Substitutions in a minibinder against a Rhizoctonia solani lectin domain protein

The target is the ricin B lectin domain-containing protein from Rhizoctonia solani.

Target sequence: MSHDLPTGVYRLKNVRTGTALDLWDGRSGPGTKVQGYQAHGGDNQKWILKWTGIGHEVTFQNLKSKTYIGAPGEIADNVQVVGTNKAVPFILVKAESGYILQVASNGKVLSVRGGESANETPVIFFYSNEADDQKWYFETV

Starting binder sequence: RKVVKVYNVVLLEEVYDPETGHTYYLWMREFLDEDGEVIKRHYIYYIVDDDGDLVLDKTEDEIL

Structure prediction before any mutation:
Amino acid sequence: MSHDLPTGVYRLKNVRTGTALDLWDGRSGPGTKVQGYQAHGGDNQKWILKWTGIGHEVTFQNLKSKTYIGAPGEIADNVQVVGTNKAVPFILVKAESGYILQVASNGKVLSVRGGESANETPVIFFYSNEADDQKWYFETV
Amino acid sequence: RKVVKVYNVVLLEEVYDPETGHTYYLWMREFLDEDGEVIKRHYIYYIVDDDGDLVLDKTEDEIL
Repeated sequence: MSHDLPTGVYRLKNVRTGTALDLWDGRSGPGTKVQGYQAHGGDNQKWILKWTGIGHEVTFQNLKSKTYIGAPGEIADNVQVVGTNKAVPFILVKAESGYILQVASNGKVLSVRGGESANETPVIFFYSNEADDQKWYFETV
Repeated sequence: RKVVKVYNVVLLEEVYDPETGHTYYLWMREFLDEDGEVIKRHYIYYIVDDDGDLVLDKTEDEIL
């Protein structure tokens, strides 16, 4: 079985903002903020996408910290995404532009807060509204 | 009525459409007012493409 996005290492760029999914300073402490940041080639902006073999689920592990895209607690609207030791499973949904990263358990998606391109803009969980700030291009690295 | 809370109803069902031959995954999102009454349902249809990947097909709203 061949996926459009096979297991591998990617930089994720937000469709609206053009900024990369970035783990703050690549730190491994649980709760380290995930943010939008201009692309710069650092390993803290590189994510290992892995198909888990359960349904359509994937996880994302930061190449630098080895922590995963996750949540500091309950996954709810406006909660900032963080690096964690416990991976949150996502489903990848191909959109007209890019992919939507939908939390498998409750359907919340990764979004750049307010669609803002400023460095260090929080990446948050939010309800899906099909807007471009909730869509991500995957670049092989 | 104001939307004060949004809930996902995760996966409602896997729906086979015999007219198109497609299988759809149906997700639903409920929008609630301050009294806890559902005032809108937003339906999201994903289809599985030939590679087995999920693709956003369409959405529909039901205003209550």

Every structure described here, and every gain, loss or lack of effect, is a computed estimate rather than a measurement.

The starting binder is the first reference. V48T puts a hydroxyl in place of a methyl group on its fourth strand, where the valine has no lasting contact with the target. The substitution is predicted to be strongly deleterious. The variant cannot be placed reliably on the target, and the contacts offer no explanation.

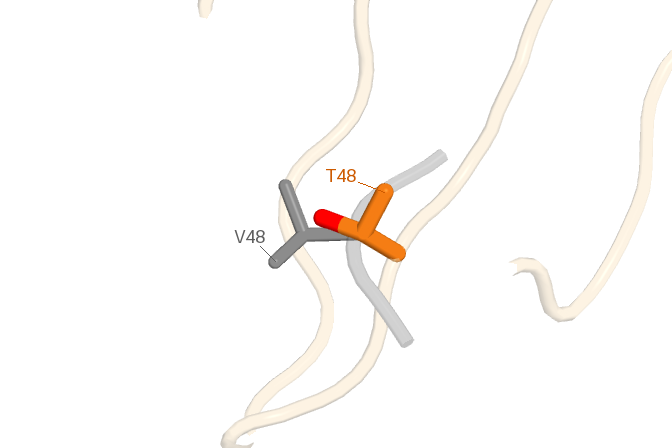
V48T laid onto the reference pose, with the old side chain gray and the new one orange; target residues, blue in the close-ups, are too distant to appear here. Only one of the repeated predictions is pictured each time, with dashes for its possible hydrogen bonds; the discussion ignores those that don't recur across predictions.

D51G removes the side chain of a binder loop aspartate that lies near another negative charge, target D4. Predicted affinity is much lower, and no dependable binding mode emerges. Glycine may make the loop flexible enough to outweigh any relief from charge repulsion.

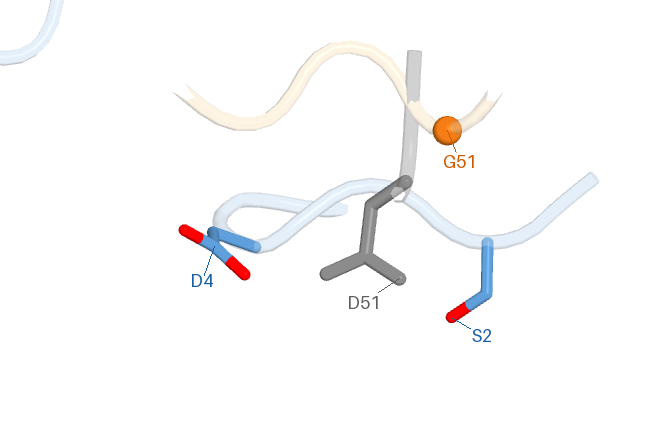
D51G laid onto the reference pose, with target S2 and D4.

R29E reverses a charge on the binder's third strand, where the arginine hydrogen bonds to the backbone of target G107 and S128 and rests against S128. The modelled interaction gets much stronger. Glutamate keeps both contacts with S128, while the bond to G107 goes and binder V10 leaves target N106. Since no contact is added, the gain may come from removing a long, positive side chain near the segment bearing target K108. R29E becomes the reference.

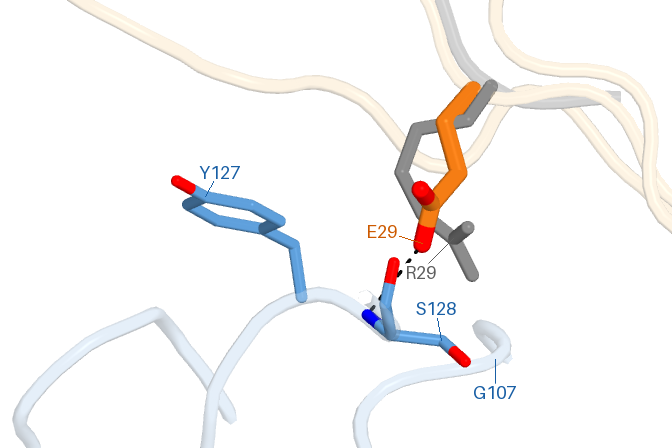
R29E beside target G107, Y127 and S128.

Y25F, also on the third strand, takes the hydroxyl from a tyrosine that hydrogen bonds to target H56 and packs against it. This variant ranks higher. F25 has no persistent target contact and binder V48 loses the packing it has on H56 in the R29E reference, but binder E14 now lies against that histidine and hydrogen bonds to it. The benefit may be indirect, with glutamate taking over as a better partner for H56. Y25F is carried forward, making R29E/Y25F the reference.

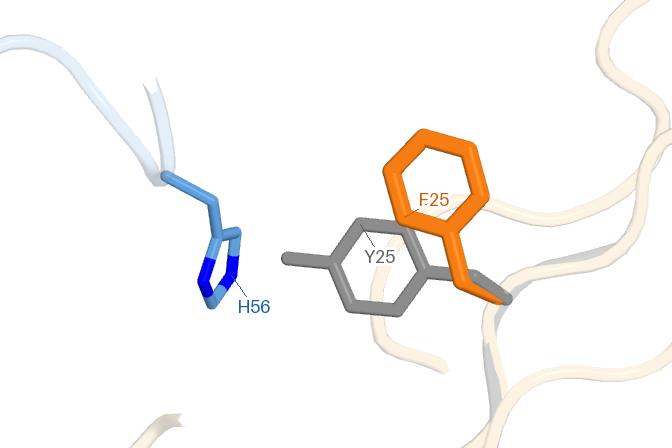
Y25F with target H56.

T59R places a long, positive side chain on the binder's fifth strand, where threonine sits against target E130. It is predicted to diminish binding. The arginine hydrogen bonds to target S128 and the backbone of N129 and packs against N129 and E130, without forming a salt bridge. Elsewhere, binder V9 and E29 gain packing, but binder N8 loses its hold on target N106, G107 and K108. The new contacts seem to come at too great a cost to that loop.

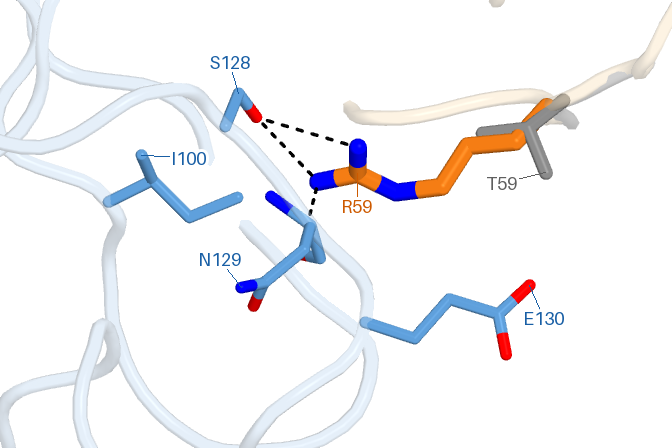
T59R among target I100, S128, N129 and E130.

W27L shrinks a third-strand tryptophan that covers target Q102, N106 and G107. Predicted affinity is lower. Leucine only grazes Q102 and G107, binder E14 comes away from target H56, and binder N8 trades its packing on G107 for a hydrogen bond to the N106 backbone. A broad, flat ring probably suits the surface around a glycine better than a short, branched side chain.

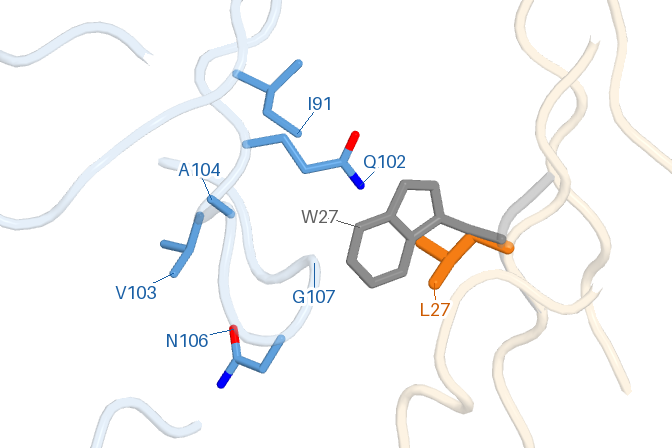
W27L facing target I91, Q102, N106, G107 and their neighbours.

L56W enlarges a fifth-strand residue whose backbone hydrogen bonds to the backbone of target K94. The variant ranks far lower, and its position on the target is uncertain. Tryptophan could in principle make the same backbone bond, so the likely difficulty is a side chain whose shape keeps the two strands from lining up.

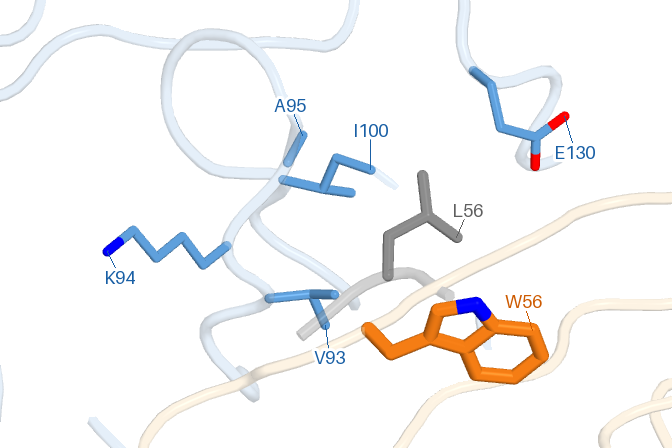
L56W laid onto the reference pose, with target V93, K94, A95, I100 and E130.

E29Q/V48A/D51H/V55L alters four binder positions together. In the reference, E29 contacts target S128, V48 brushes target H56, D51 lies near target D4, and V55 lightly touches target V93 and K94. The combination is predicted to be highly deleterious. It yields no trustworthy complex, and the loss cannot be assigned to any one substitution.

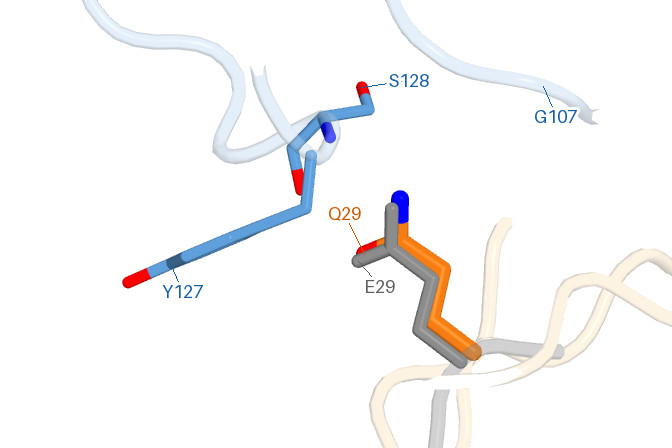
E29Q from the combined variant, laid onto the reference pose beside target G107, Y127 and S128.

E29A trims away the binder carboxylate that hydrogen bonds to the backbone of target S128, along with most of the side chain resting on that residue. The modelled interaction gets weaker. Alanine makes no sustained target contact, binder E14 loses target H56, and binder W27 loses target Q102. In this reference, the glutamate may help to hold the binder in a position that supports those other contacts.

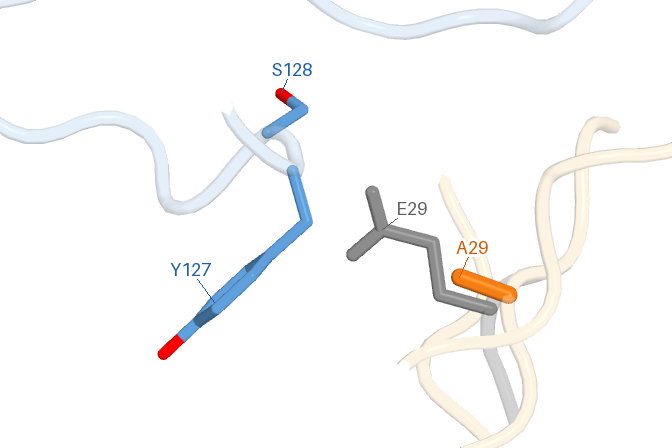
E29A near target Y127 and S128.

H42Y/L54F/V55I/T59Y adds bulk along the binder's fourth and fifth strands. H42 and T59 both lie against target E130, and H42 also hydrogen bonds to it. L54 nestles among target H56, I91 and V93 and pairs its backbone with target K94, while V55 skims V93 and K94. Predicted affinity is far lower, with no well-defined bound arrangement. Crowding along the paired strands is plausible, although the individual effects cannot be separated.

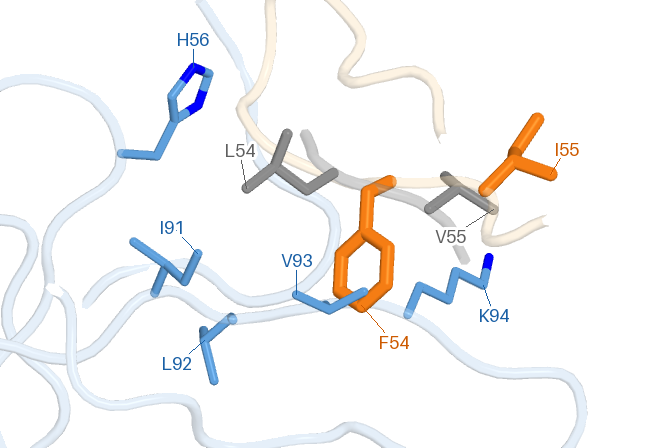
L54F and V55I from the combined variant, laid onto the reference pose with target H56, I91, L92, V93 and K94.

D50R reverses the charge of a binder loop residue that has no regular partner on the target. It is predicted to diminish binding sharply. The arginine finds no partner either, and binder E14 loses its hydrogen bond and packing with target H56. A change in the loop's shape or charge could be responsible, but the contacts do not account for so large a drop.

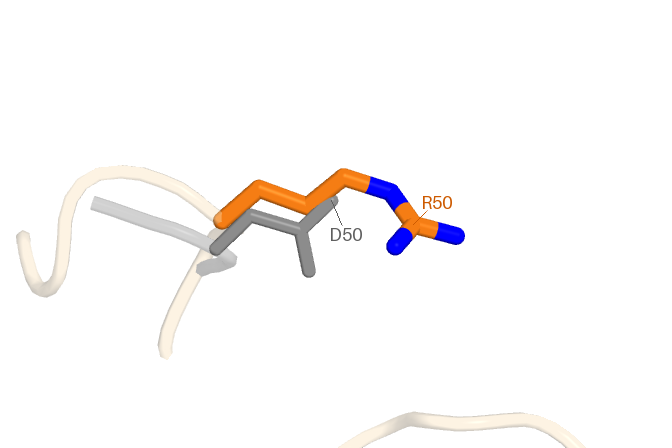
D50R, with no target residue near enough to be drawn.

N8T shortens a binder loop residue that lies against target N106 and G107 and hydrogen bonds to target K108. The substitution is predicted to be neutral. Threonine makes only glancing contact with these residues, which suggests that the asparagine's particular interactions add little on balance. The reference keeps N8.

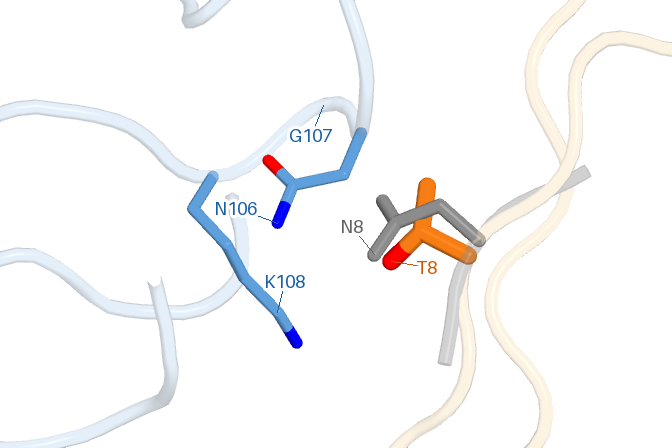
N8T beside target N106, G107 and K108.

V6N makes a first-strand position polar. The binder valine packs against target Y127, and its backbone hydrogen bonds to target K108. This variant ranks much lower. Asparagine still bonds to K108 but lies against target D77 instead of Y127. Binder E29 picks up contact with Y127, while binder N8 loses its bond to K108 and binder E14 leaves target H56. The tyrosine ring probably favors a nonpolar partner here, and valine may also support the strand better.

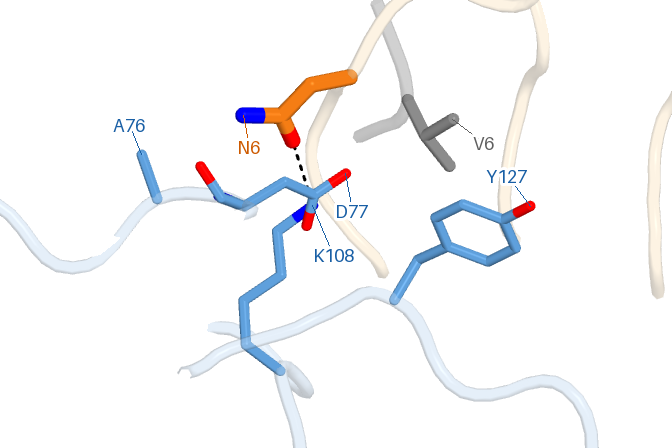
V6N with target A76, D77, K108 and Y127.

E29M puts a flexible, nonpolar side chain in place of the binder glutamate that touches target S128 and bonds to its backbone. The change is predicted to be deleterious. Methionine packs against target Y127 and S128 without the hydrogen bond, binder E14 loses target H56, and binder W27 loses target N106. As with alanine, this reference appears to miss the polar contact, and extra packing does not make up for it.

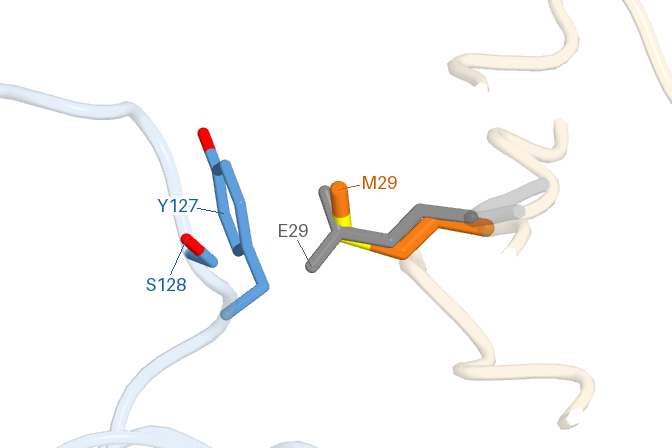
E29M next to target Y127 and S128.

Y46L replaces a fourth-strand tyrosine that lies across target V93 and Q102 and hydrogen bonds to Q102. The modelled interaction gets far weaker. Leucine retains only V93. Binder V10 gains contact with target N106, but binder V6 loses its backbone bond to target K108, and binder N8 lifts off N106 and G107. Tyrosine likely fits because it serves both halves of a mixed patch, offering a ring to the valine and a hydroxyl to the glutamine.

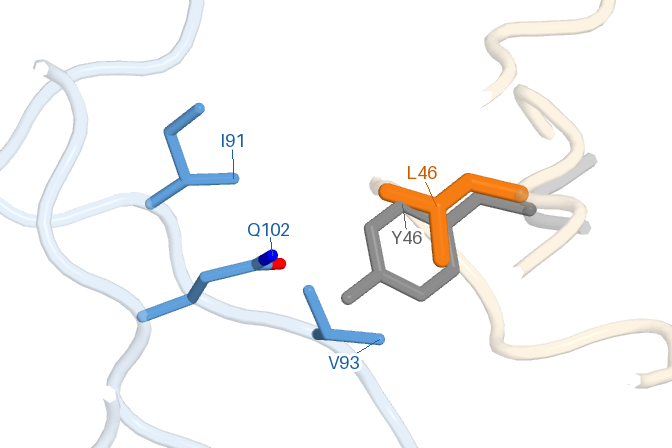
Y46L facing target I91, V93 and Q102.

L56S puts a small, polar side chain on the binder residue that pairs its backbone with target K94. Predicted affinity is much lower, and the variant has no reliable placement on the target. With both serine and tryptophan faring poorly, a medium-sized hydrophobic side chain may be what keeps this strand in position for pairing.

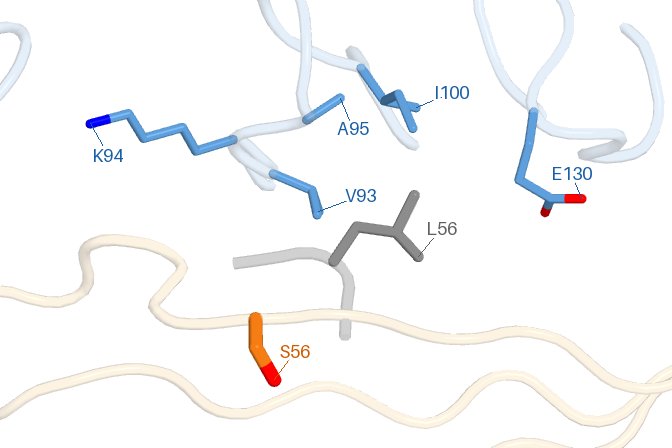
L56S laid onto the reference pose, with target V93, K94, A95, I100 and E130.

H42K introduces a full positive charge on the fourth strand, where the binder histidine both hydrogen bonds to target E130 and rests against it. The variant ranks far below the reference. Lysine forms a salt bridge with E130, but the packing is gone, as are the contacts of binder E14 with target H56. A salt bridge from a flexible side chain, competing with water, may be worth less than the fit of a compact ring.

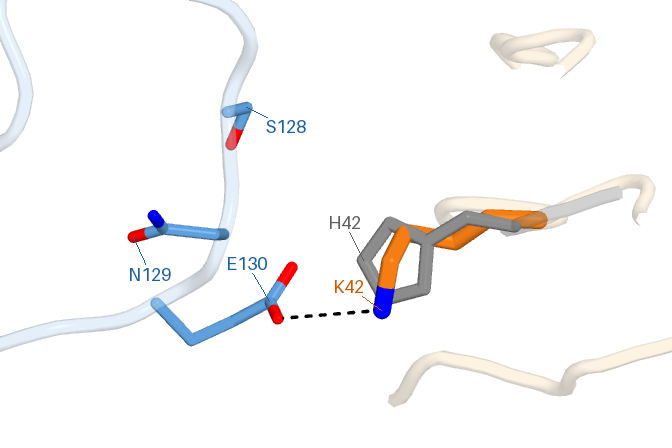
H42K with target S128, N129 and E130.

Y7T/V9M/V48T/D51N changes two regions of the binder. In the loop after the first strand, Y7 only just reaches target K108 and V9 has no stable contact. Further along the chain, V48 grazes target H56 and D51 sits near the like charge of target D4. Together the substitutions are predicted to boost binding. The T7 backbone hydrogen bonds to K108, and M9 packs against target Q102 and G107 while pairing its backbone with target N106. N51 hydrogen bonds to D4, and T48 still only grazes H56. Binder N8 gives up G107 and K108, and binder E14 loses its hydrogen bond to H56.

A better-seated loop and the exchange of a repulsion for a hydrogen bond are both plausible causes, but neither is isolated. V48T, strongly deleterious alone in the starting binder, is either tolerated or outweighed here. All four substitutions join R29E/Y25F in the new reference.

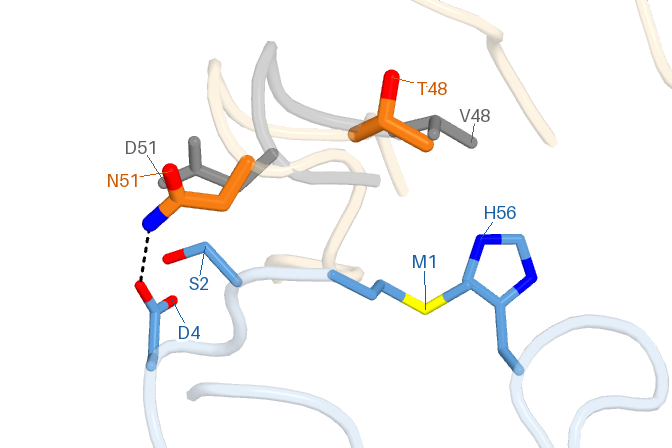
D51N and V48T from the combined variant, with target M1, S2, D4 and H56.

E29A is now made in this reference, where the binder glutamate still lies against target S128 and bonds to its backbone. Predicted affinity is essentially unchanged. Alanine again has no lasting target contact, but this time no contacts are lost elsewhere. The remodelled interface may depend less on the glutamate, which also fits the idea that much of the R29E gain comes from removing arginine. The reference keeps E29.

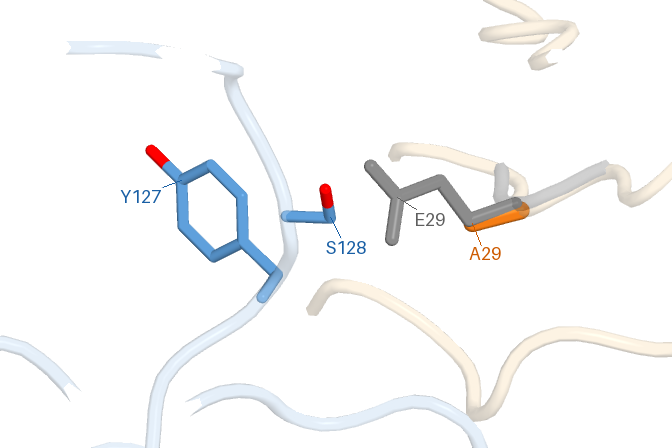
E29A in the updated reference, near target Y127 and S128.

The best design overall is Y7T/V9M/Y25F/R29E/V48T/D51N. It ranks far higher than the starting binder, and its interface is predicted with confidence.

Final binder sequence: RKVVKVTNMVLLEEVYDPETGHTYFLWMEEFLDEDGEVIKRHYIYYITDDNGDLVLDKTEDEIL

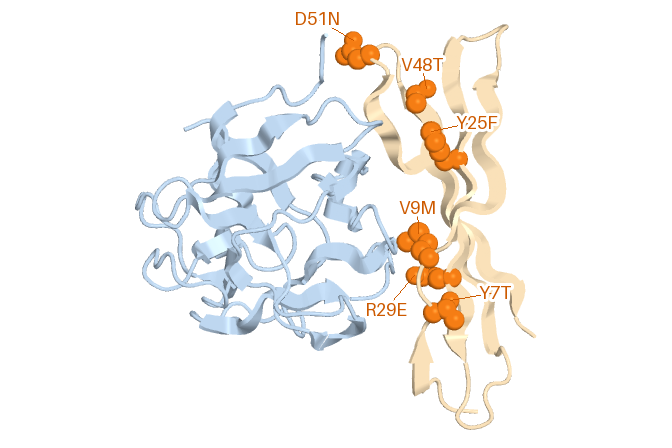
The whole final complex, with the target pale blue, the binder pale orange and the side chains that differ from the start shown as orange spheres.

The predictions favor a binder that pairs a strand with the target backbone at K94, through binder L54 and L56. L54 fills the patch formed by target H56, I91 and V93, and at position 56 leucine is strongly preferred to tryptophan or serine. Nearby, rings that can both pack and hydrogen bond do well: binder Y46 against target V93 and Q102, and binder H42 against target E130. Target Y127 is met by nonpolar side chains, binder V6 and F31. Tryptophan outranks leucine at binder position 27, although it is not among the steady contacts of the final complex.

Around target N106 to K108, the best design uses backbone hydrogen bonds from binder V6, T7 and M9, with methionine adding packing, and it offers target D4 a neutral amide at binder position 51. The support for T7, M9 and N51 applies only to the group they form with T48. Binder position 25 favors phenylalanine over tyrosine. At position 29 glutamate is much preferred to arginine, and alanine does about as well in the final background.

The predictions argue against arginine at binder positions 29, 50 and 59, glycine at 51, asparagine at 6, and loss of the rings at 42 and 46. They also favor judging a substitution by the whole interface, since a new hydrogen bond or salt bridge can come with losses elsewhere, and residues with little target contact can still matter greatly.